Biochemist: We have an 87-residue minibinder against the bacterial protein GrdX. How does the starting design sit on it?

The target is: MKPIIITNNPKVRQKYSNDYEVVFIDGTYMEVLITIRDFIHKGHELLTHPLSGSIKPNETPYKSALISNIKGKMNMESIMIIEDSIQTAKKFQTMKKTPQWSQAILKDFSEIDYRLLDSGLQSMLY

The starting binder is: GPEETLARFQRLIFELLDRLDEIAKMGVKLFPSVELDGNEVFIEVVVVDMEGRELGVPILDTPLSDFSEESVKDLAEEVRDVVRRNQ

Co-folded model of the target and the binder:
């Protein structure tokens, strides 16, 4: 089963919508994490760590992650990881707001997020 | 300024990813991860053969102020050395 992609990155949506189920959030980094948590509560499992595989601190507005397509019993490891990730992101964002970056910098963050997500997808094809 | 510093960081990451794409043509899969946490850059590249065996995990951990074209070149060379040792 192909993973579900959860992302706020339009480039990821554009690149993968024909081949994968993409849940696109027109929103913030934190809203992506909260959406991931909602899927985990419905029985999906994390396939990537929500804070790894991308540039995360308060510098990037983009977040992408992979979750299982198949639903099962609520996975306690995924719950612990996503709750820790949300608390870490809240602490980090409270310390420093994401700057209003130029369009050129935003485009580059979007591209980096996509290329790192693509690496994660390739690792699952083993 | 801050935008210039970040643009430089982004350019260095693209350079790294381009170098890794070329190394992958040697017959491996490469899985980079990049973390920028305040002023610290942490990069890890998992090197895997086509059968799924981990061959090595080169790491770069350096202050952002020290992250440079030489840093990218050195990390890519460590990755290339891991591949060479396993061929």
């Amino acid at each position: 089963m192909k993973p579900i992609i959860i992302t706020n990155n339009p480039k990821v949506r554009q690149k993968y919508s024909n081949d994968y189920e993409v849940v696109f959030i027109d929103g913030t980094y934190m809203e992506v994490l909260i959406t991931i948590r909602d899927f985990i509560h419905k029985g999906h499992e994390l396939l990537t760590h929500p804070l790894s595989g991308s540039i995360k601190p308060n510098e990037t507005p983009y977040k992408s992650a992979l979750i299982s397509n198949i639903k099962g019993k609520m996975n306690m490891e995924s719950i612990m990881i996503i709750e820790d990730s949300i608390q870490t992101a809240k602490k980090f964002q409270t310390m420093k707001k994401t700057p209003q970056w130029s369009q050129a910098i935003l485009k580059d963050f979007s591209e980096i997020d996509y290329r790192l997500l693509d690496s994660g997808l390739q690792s699952m094809l083993y | 300024g801050p935008e210039e510093t970040l643009a430089r960081f982004q350019r260095l990451i693209f350079e790294l990813l381009d170098r890794l794409d070329e190394i992958a043509k040697m017959g491996v899969k490469l899985f980079p991860s990049v973390e920028l946490d305040g002023n610290e850059v942490f990069i890890e590249v998992v090197v895997v053969d086509m059968e799924g065996r981990e061959l090595g995990v080169p790491i770069l951990d350096t202050p952002l102020s020290d992250f440079s074209e030489e840093s990218v070149k050195d990390l890519a060379e460590e990755v290339r050395d891991v591949v060479r040792r396993n061929q």

Structural biologist: It uses its first helix and first strand. On the helix, E3 and L6 lie against target W101 and I105, while Q10, I13 and F14 gather around target I112, and D18 and D21 form salt bridges with target R115. On the strand, P32 and V34 cover target L116, and F31 meets target S119 and S123. All the structures and effects we discuss are computed predictions of the interface, not measurements.

Biochemist: What does L17P, in the first helix, do?

Structural biologist: It is predicted to be harmful. L17 rests against target R115, and with proline the binder has no reliable placement. Proline lacks the backbone NH a helix needs, so it probably distorts this one.

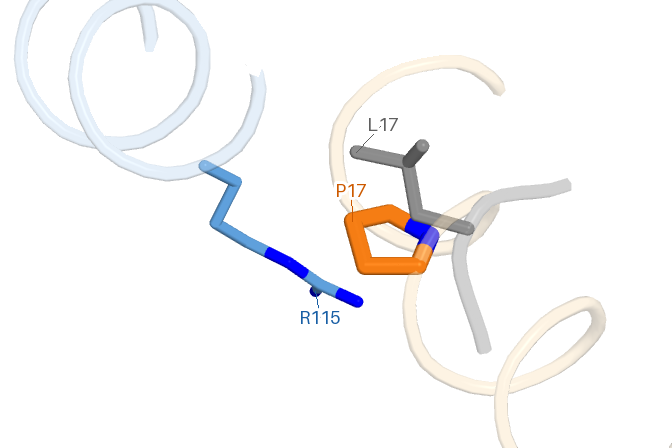
L17P overlaid on the earlier pose near target R115, with the old side chain gray, the new one orange and target residues blue. In every panel, a dashed line is a polar contact in that particular model; the description keeps to bonds found in a majority of the models.

Biochemist: And L36V, on the first strand?

Structural biologist: Computed binding is essentially unchanged. L36 only grazes target I55 and E59, whereas valine meets target S54 and I55 in a shifted pose. Binder L6 and P32 gain contacts, but binder E35 loses its salt bridge to target K56. These may cancel out, and the start remains the current lead.

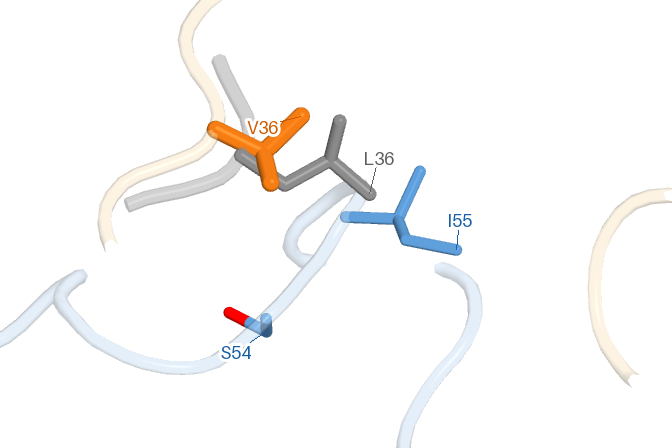
L36V with target S54 and I55, the old binder overlaid on the new pose.

Biochemist: How about Q10W, in the helix?

Structural biologist: That is predicted to be harmless, but no gain, so it is not kept. Glutamine hydrogen-bonds to the backbone of target I105. Tryptophan trades that for contact with target I55 and F109. Elsewhere, binder E3 gains a hydrogen bond to target S102, and binder E35 again loses its salt bridge.

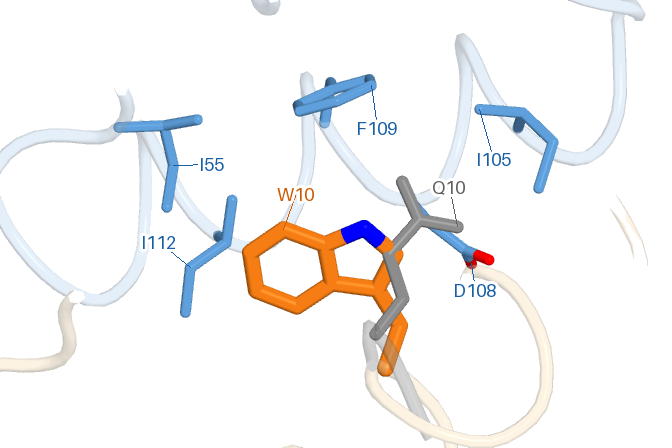
Q10W among target I55, I105, D108, F109 and I112.

Biochemist: What about the loop mutation G52Y?

Structural biologist: This candidate is predicted to bind worse. Binder G52 has no consistent contact with the target, and the variant's pose is uncertain, so contacts do not explain it. The loop may need glycine's backbone freedom.

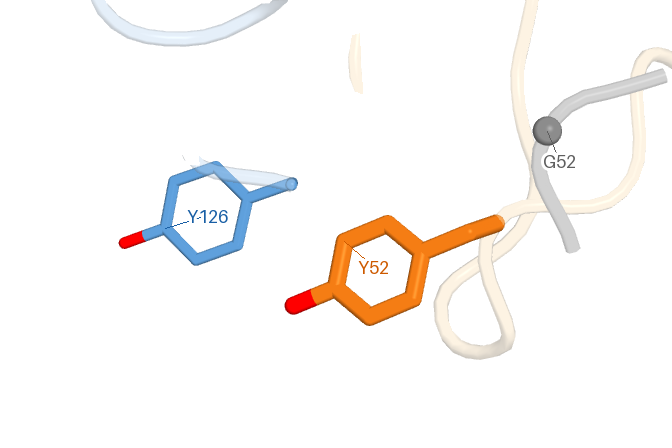
G52Y shown with target Y126.

Biochemist: Back in the helix, what happens with L17D?

Structural biologist: Computed binding goes down. Aspartate might seem a partner for target R115, but no dependable pose emerges. Like proline, it is a poorer helix former than leucine and offers less nonpolar reach toward the arginine, which may explain both results.

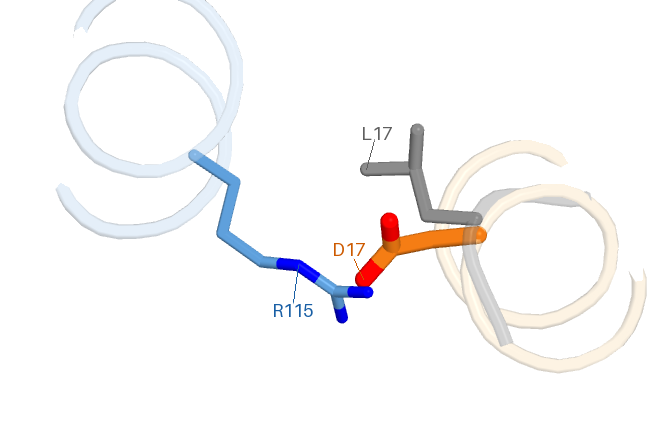
L17D overlaid on the earlier pose beside target R115.

Biochemist: And D18F next door?

Structural biologist: It is computed to be unfavorable. Phenylalanine cannot replace the salt bridge from D18 to target R115, and the binder's position becomes uncertain. That charge pair seems to help anchor the helix.

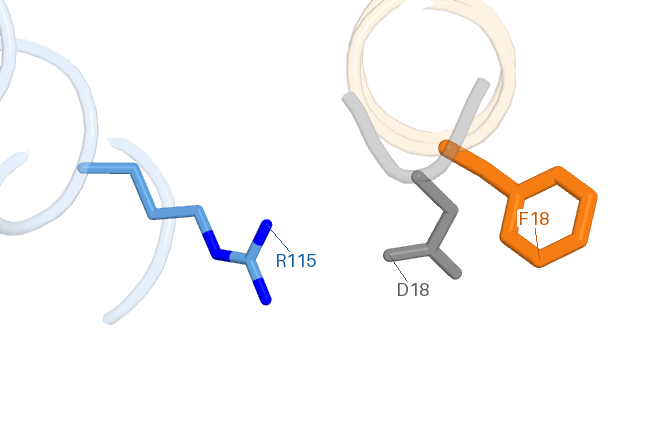
D18F beside target R115.

Biochemist: What does E3F do at the start of the helix?

Structural biologist: The mutation is predicted to be harmful. E3 touches target W101 and I105 and hydrogen-bonds to the backbone of target S102. The variant has no settled pose, perhaps because a nonpolar ring cannot supply that bond.

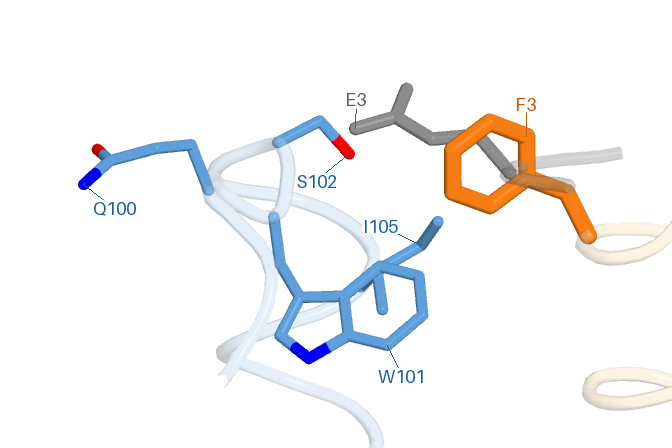
E3F with target Q100, W101, S102 and I105.

Biochemist: How does F14Y fare, midway along the helix?

Structural biologist: It is predicted to bind worse. F14 lies against target D108, E111 and I112, while the tyrosine version cannot be placed reliably. The added hydroxyl may be crowded, or buried without a suitable partner.

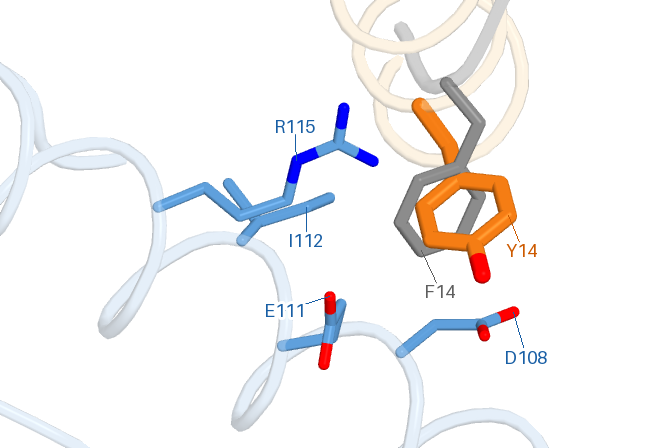
F14Y with target D108, E111, I112 and R115.

Biochemist: And P32H, on the strand?

Structural biologist: Computed binding drops. Proline sits against target L116, and histidine leaves the pose unresolved. A larger, polar ring probably fits poorly against that leucine.

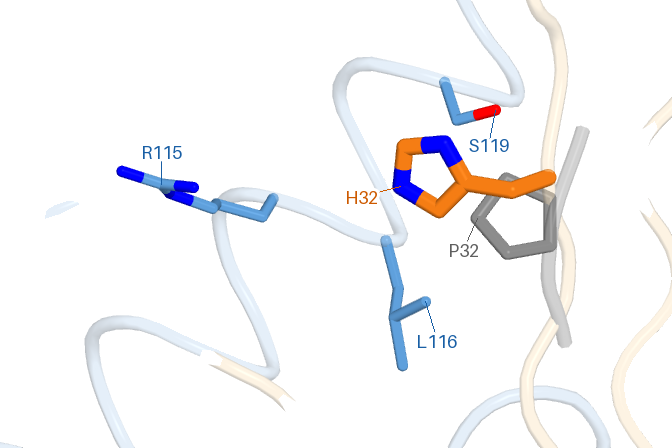
P32H near target R115, L116 and S119.

Biochemist: What about its neighbor, F31H?

Structural biologist: That is computed to be unfavorable. F31 lies across target S119 and S123, and with histidine no clear arrangement emerges. The starting design may rely on the larger ring to steady this end of the interface.

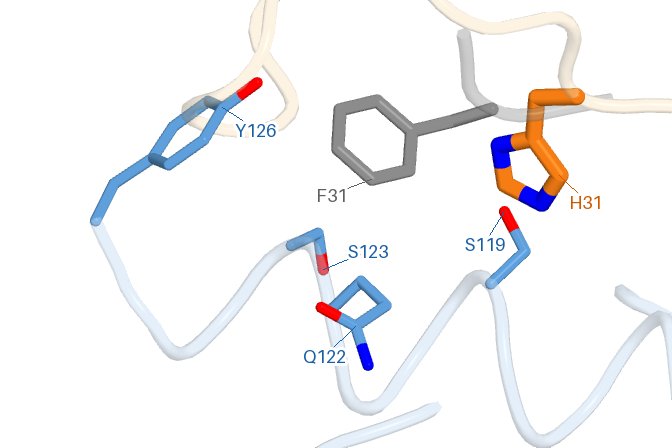
F31H overlaid on the earlier pose with target S119, Q122, S123 and Y126.

Biochemist: And F31R at the same position?

Structural biologist: This candidate is predicted to bind worse than the start. It too lacks a trustworthy pose, consistent with this design needing the phenyl ring against those target serines.

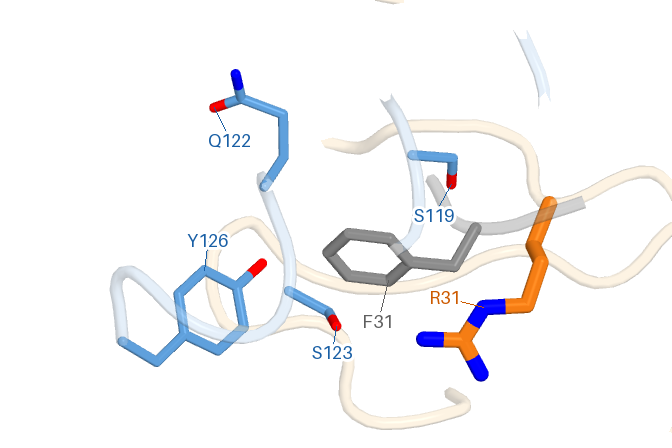
F31R overlaid on the earlier pose with target S119, Q122, S123 and Y126.

Biochemist: What does L6D do in the helix?

Structural biologist: It is predicted to be harmful. L6 nestles against target W101, I105 and F109, and the aspartate variant finds no definite seat. Burying a charge in that hydrophobic patch is probably costly.

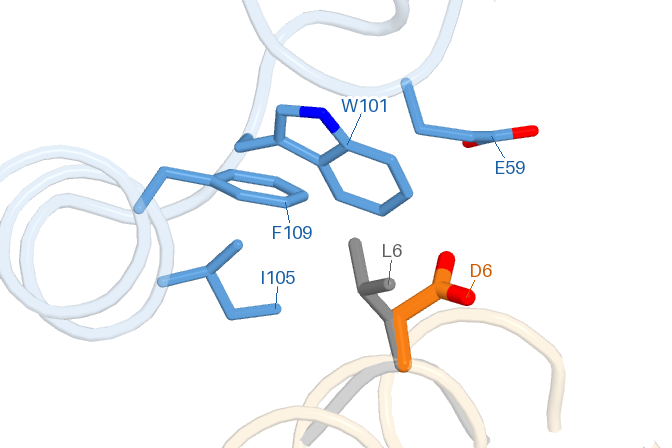
L6D overlaid on the earlier pose with target E59, W101, I105 and F109.

Biochemist: How about F14H?

Structural biologist: Computed binding falls, so the start is still the current lead. The packing against target D108, E111 and I112 gives way to an uncertain pose. Histidine and tyrosine both add polarity, suggesting that this position prefers a plain nonpolar ring.

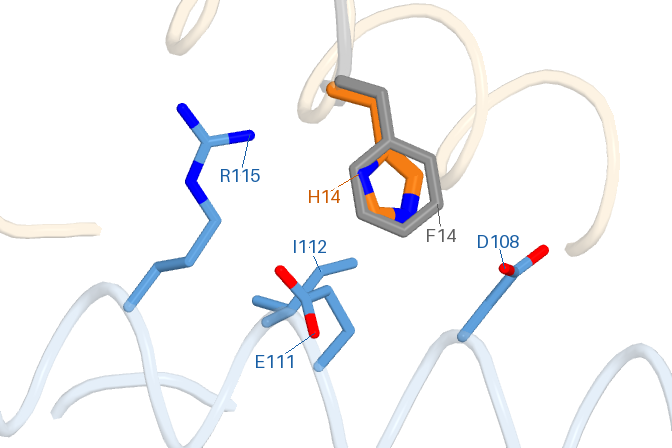
F14H with target D108, E111, I112 and R115.

Biochemist: What happens with V48L, on the second strand?

Structural biologist: It is predicted to bind far better, and becomes the current lead. Valine makes no lasting target contact, but the longer leucine reaches target S123. Binder F31 also gains contact with target G120, binder P32 with target S119, and binder E3 adds a hydrogen bond to target S102. The extra carbon may fill a gap and help the whole binder settle.

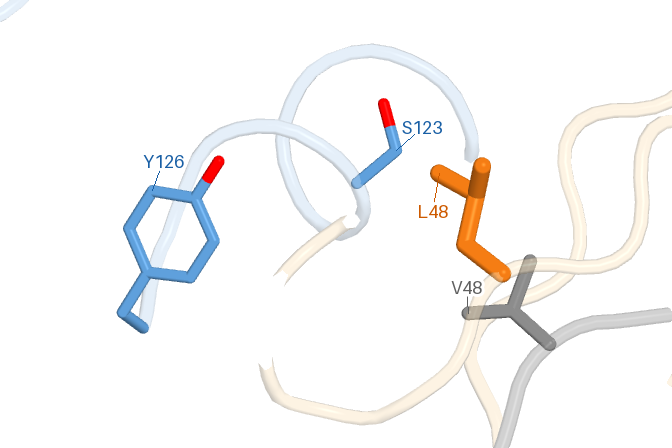
V48L with target S123 and Y126.

Biochemist: On that background, what does Q10L do?

Structural biologist: Computed binding goes down sharply, so Q10 stays. Leucine touches target D108, F109 and I112 but cannot hydrogen-bond to the backbone of target I105. Farther away, binder V34 loses target L116 and binder L48 loses target S123. Glutamine's bond may align the binder. Tryptophan also lacks it, but may have compensated in the starting design with its broader surface.

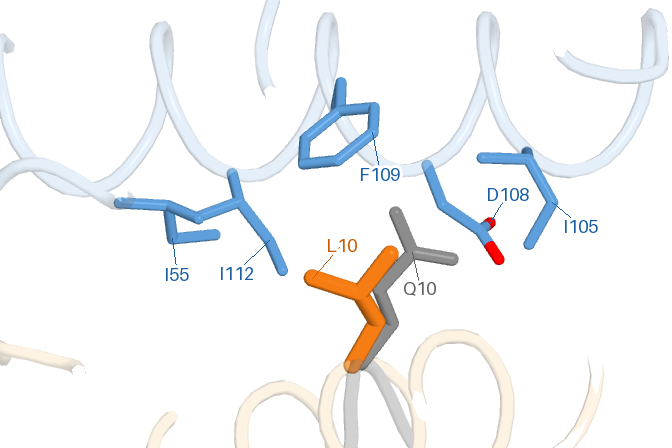
Q10L among target I55, I105, D108, F109 and I112.

Biochemist: And F31R, with L48 in place?

Structural biologist: Here it is predicted to be helpful, and it joins V48L in the current lead. Phenylalanine touches target G120 and S123, whereas arginine both lies against S123 and hydrogen-bonds to it. The same mutation is computed to be unfavorable in the starting design, and only V48L separates the two backgrounds. Perhaps L48 now supplies enough packing to free position 31 for a polar role.

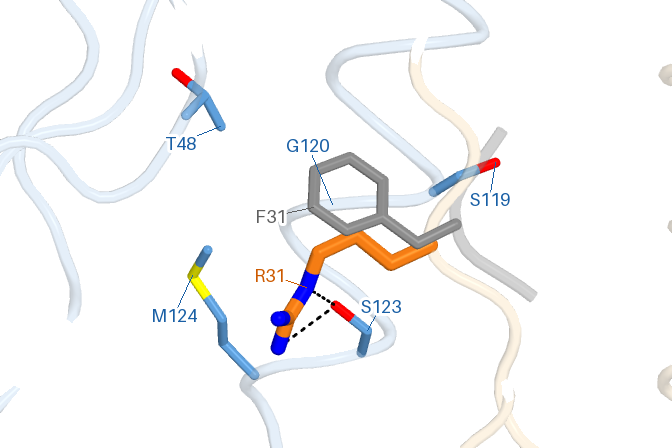
F31R with target T48, S119, G120, S123 and M124.

Biochemist: What about E51R, in a binder loop?

Structural biologist: It is predicted to be neutral and is not carried forward. Either side chain merely brushes target Y126, so the charge reversal probably has little to act on.

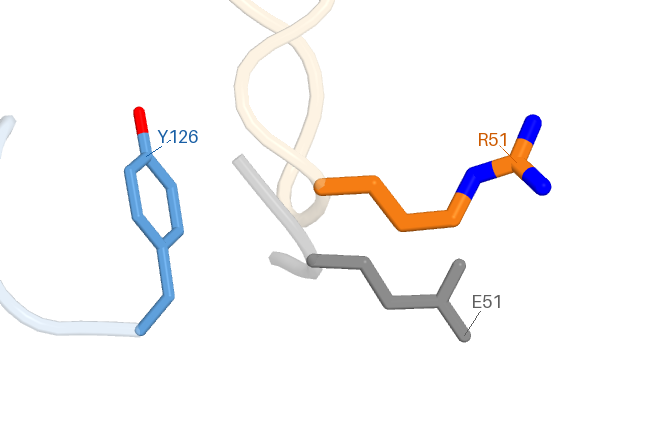
E51R near target Y126.

Biochemist: How does V34H fare on the first strand?

Structural biologist: It is computed to be strongly unfavorable. V34 presses against target L116, and with histidine the binder has no convincing placement. Valine is compact, nonpolar and well suited to a strand, so a bulkier polar ring may disrupt the fit.

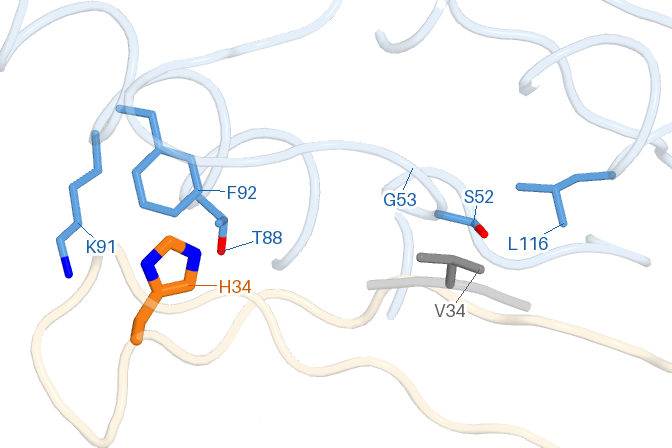
V34H overlaid on the earlier pose with target S52, G53, T88, K91, F92 and L116.

Biochemist: And L6M, in the helix?

Structural biologist: Computed binding goes up, and the mutation is kept. Methionine touches the same target residues as leucine, W101, I105 and F109, so the contacts alone do not explain the gain. Unlike aspartate it remains nonpolar, and its flexible chain may follow the patch more closely.

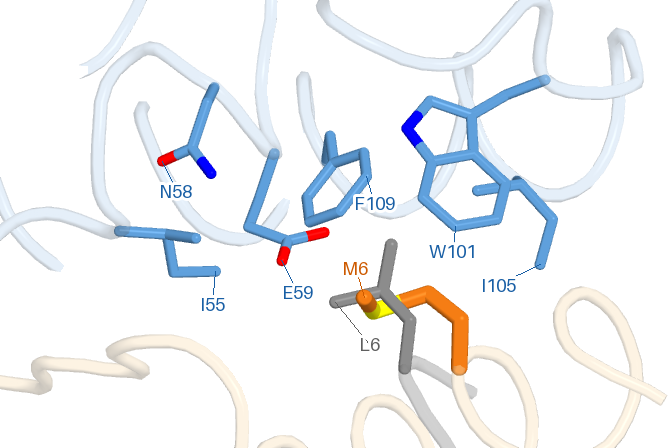
L6M with target I55, N58, E59, W101, I105 and F109.

Biochemist: Which candidate ranks best overall?

Structural biologist: The one carrying L6M/F31R/V48L, which is predicted to bind far better than the start and has a confidently modelled interface.

Its sequence is: GPEETMARFQRLIFELLDRLDEIAKMGVKLRPSVELDGNEVFIEVVVLDMEGRELGVPILDTPLSDFSEESVKDLAEEVRDVVRRNQ

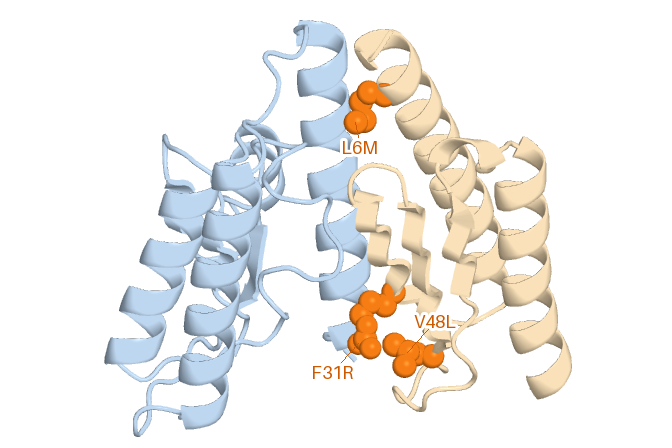
The whole final complex, with the target pale blue, the binder pale orange and side chains that differ from the start as orange spheres.

Biochemist: So what does GrdX want from a binder?

Structural biologist: Along the binder's helix, the predictions favor nonpolar packing held in place by polar anchors. That means methionine at 6 against target W101, I105 and F109, phenylalanine at 14 against target I112, and leucine at 17 along target R115. Binder E3 and Q10 hydrogen-bond to the target's backbone, and binder D18 and D21 pair with R115, although no candidate tests D21.

On the strands, they favor compact P32 and V34 over target L116, and a leucine at 48 that reaches target S123. Arginine at 31 is favored only with that leucine present. Its hydrogen bond to S123 is absent from the final model, so that bond may not be the reason.

The predictions argue against proline or aspartate at binder position 17, an acid at 6, polar rings at 14, 32 or 34, and tyrosine in place of loop G52. They also disfavor trading the polar anchors for phenylalanine at 3 or 18, or for leucine at 10.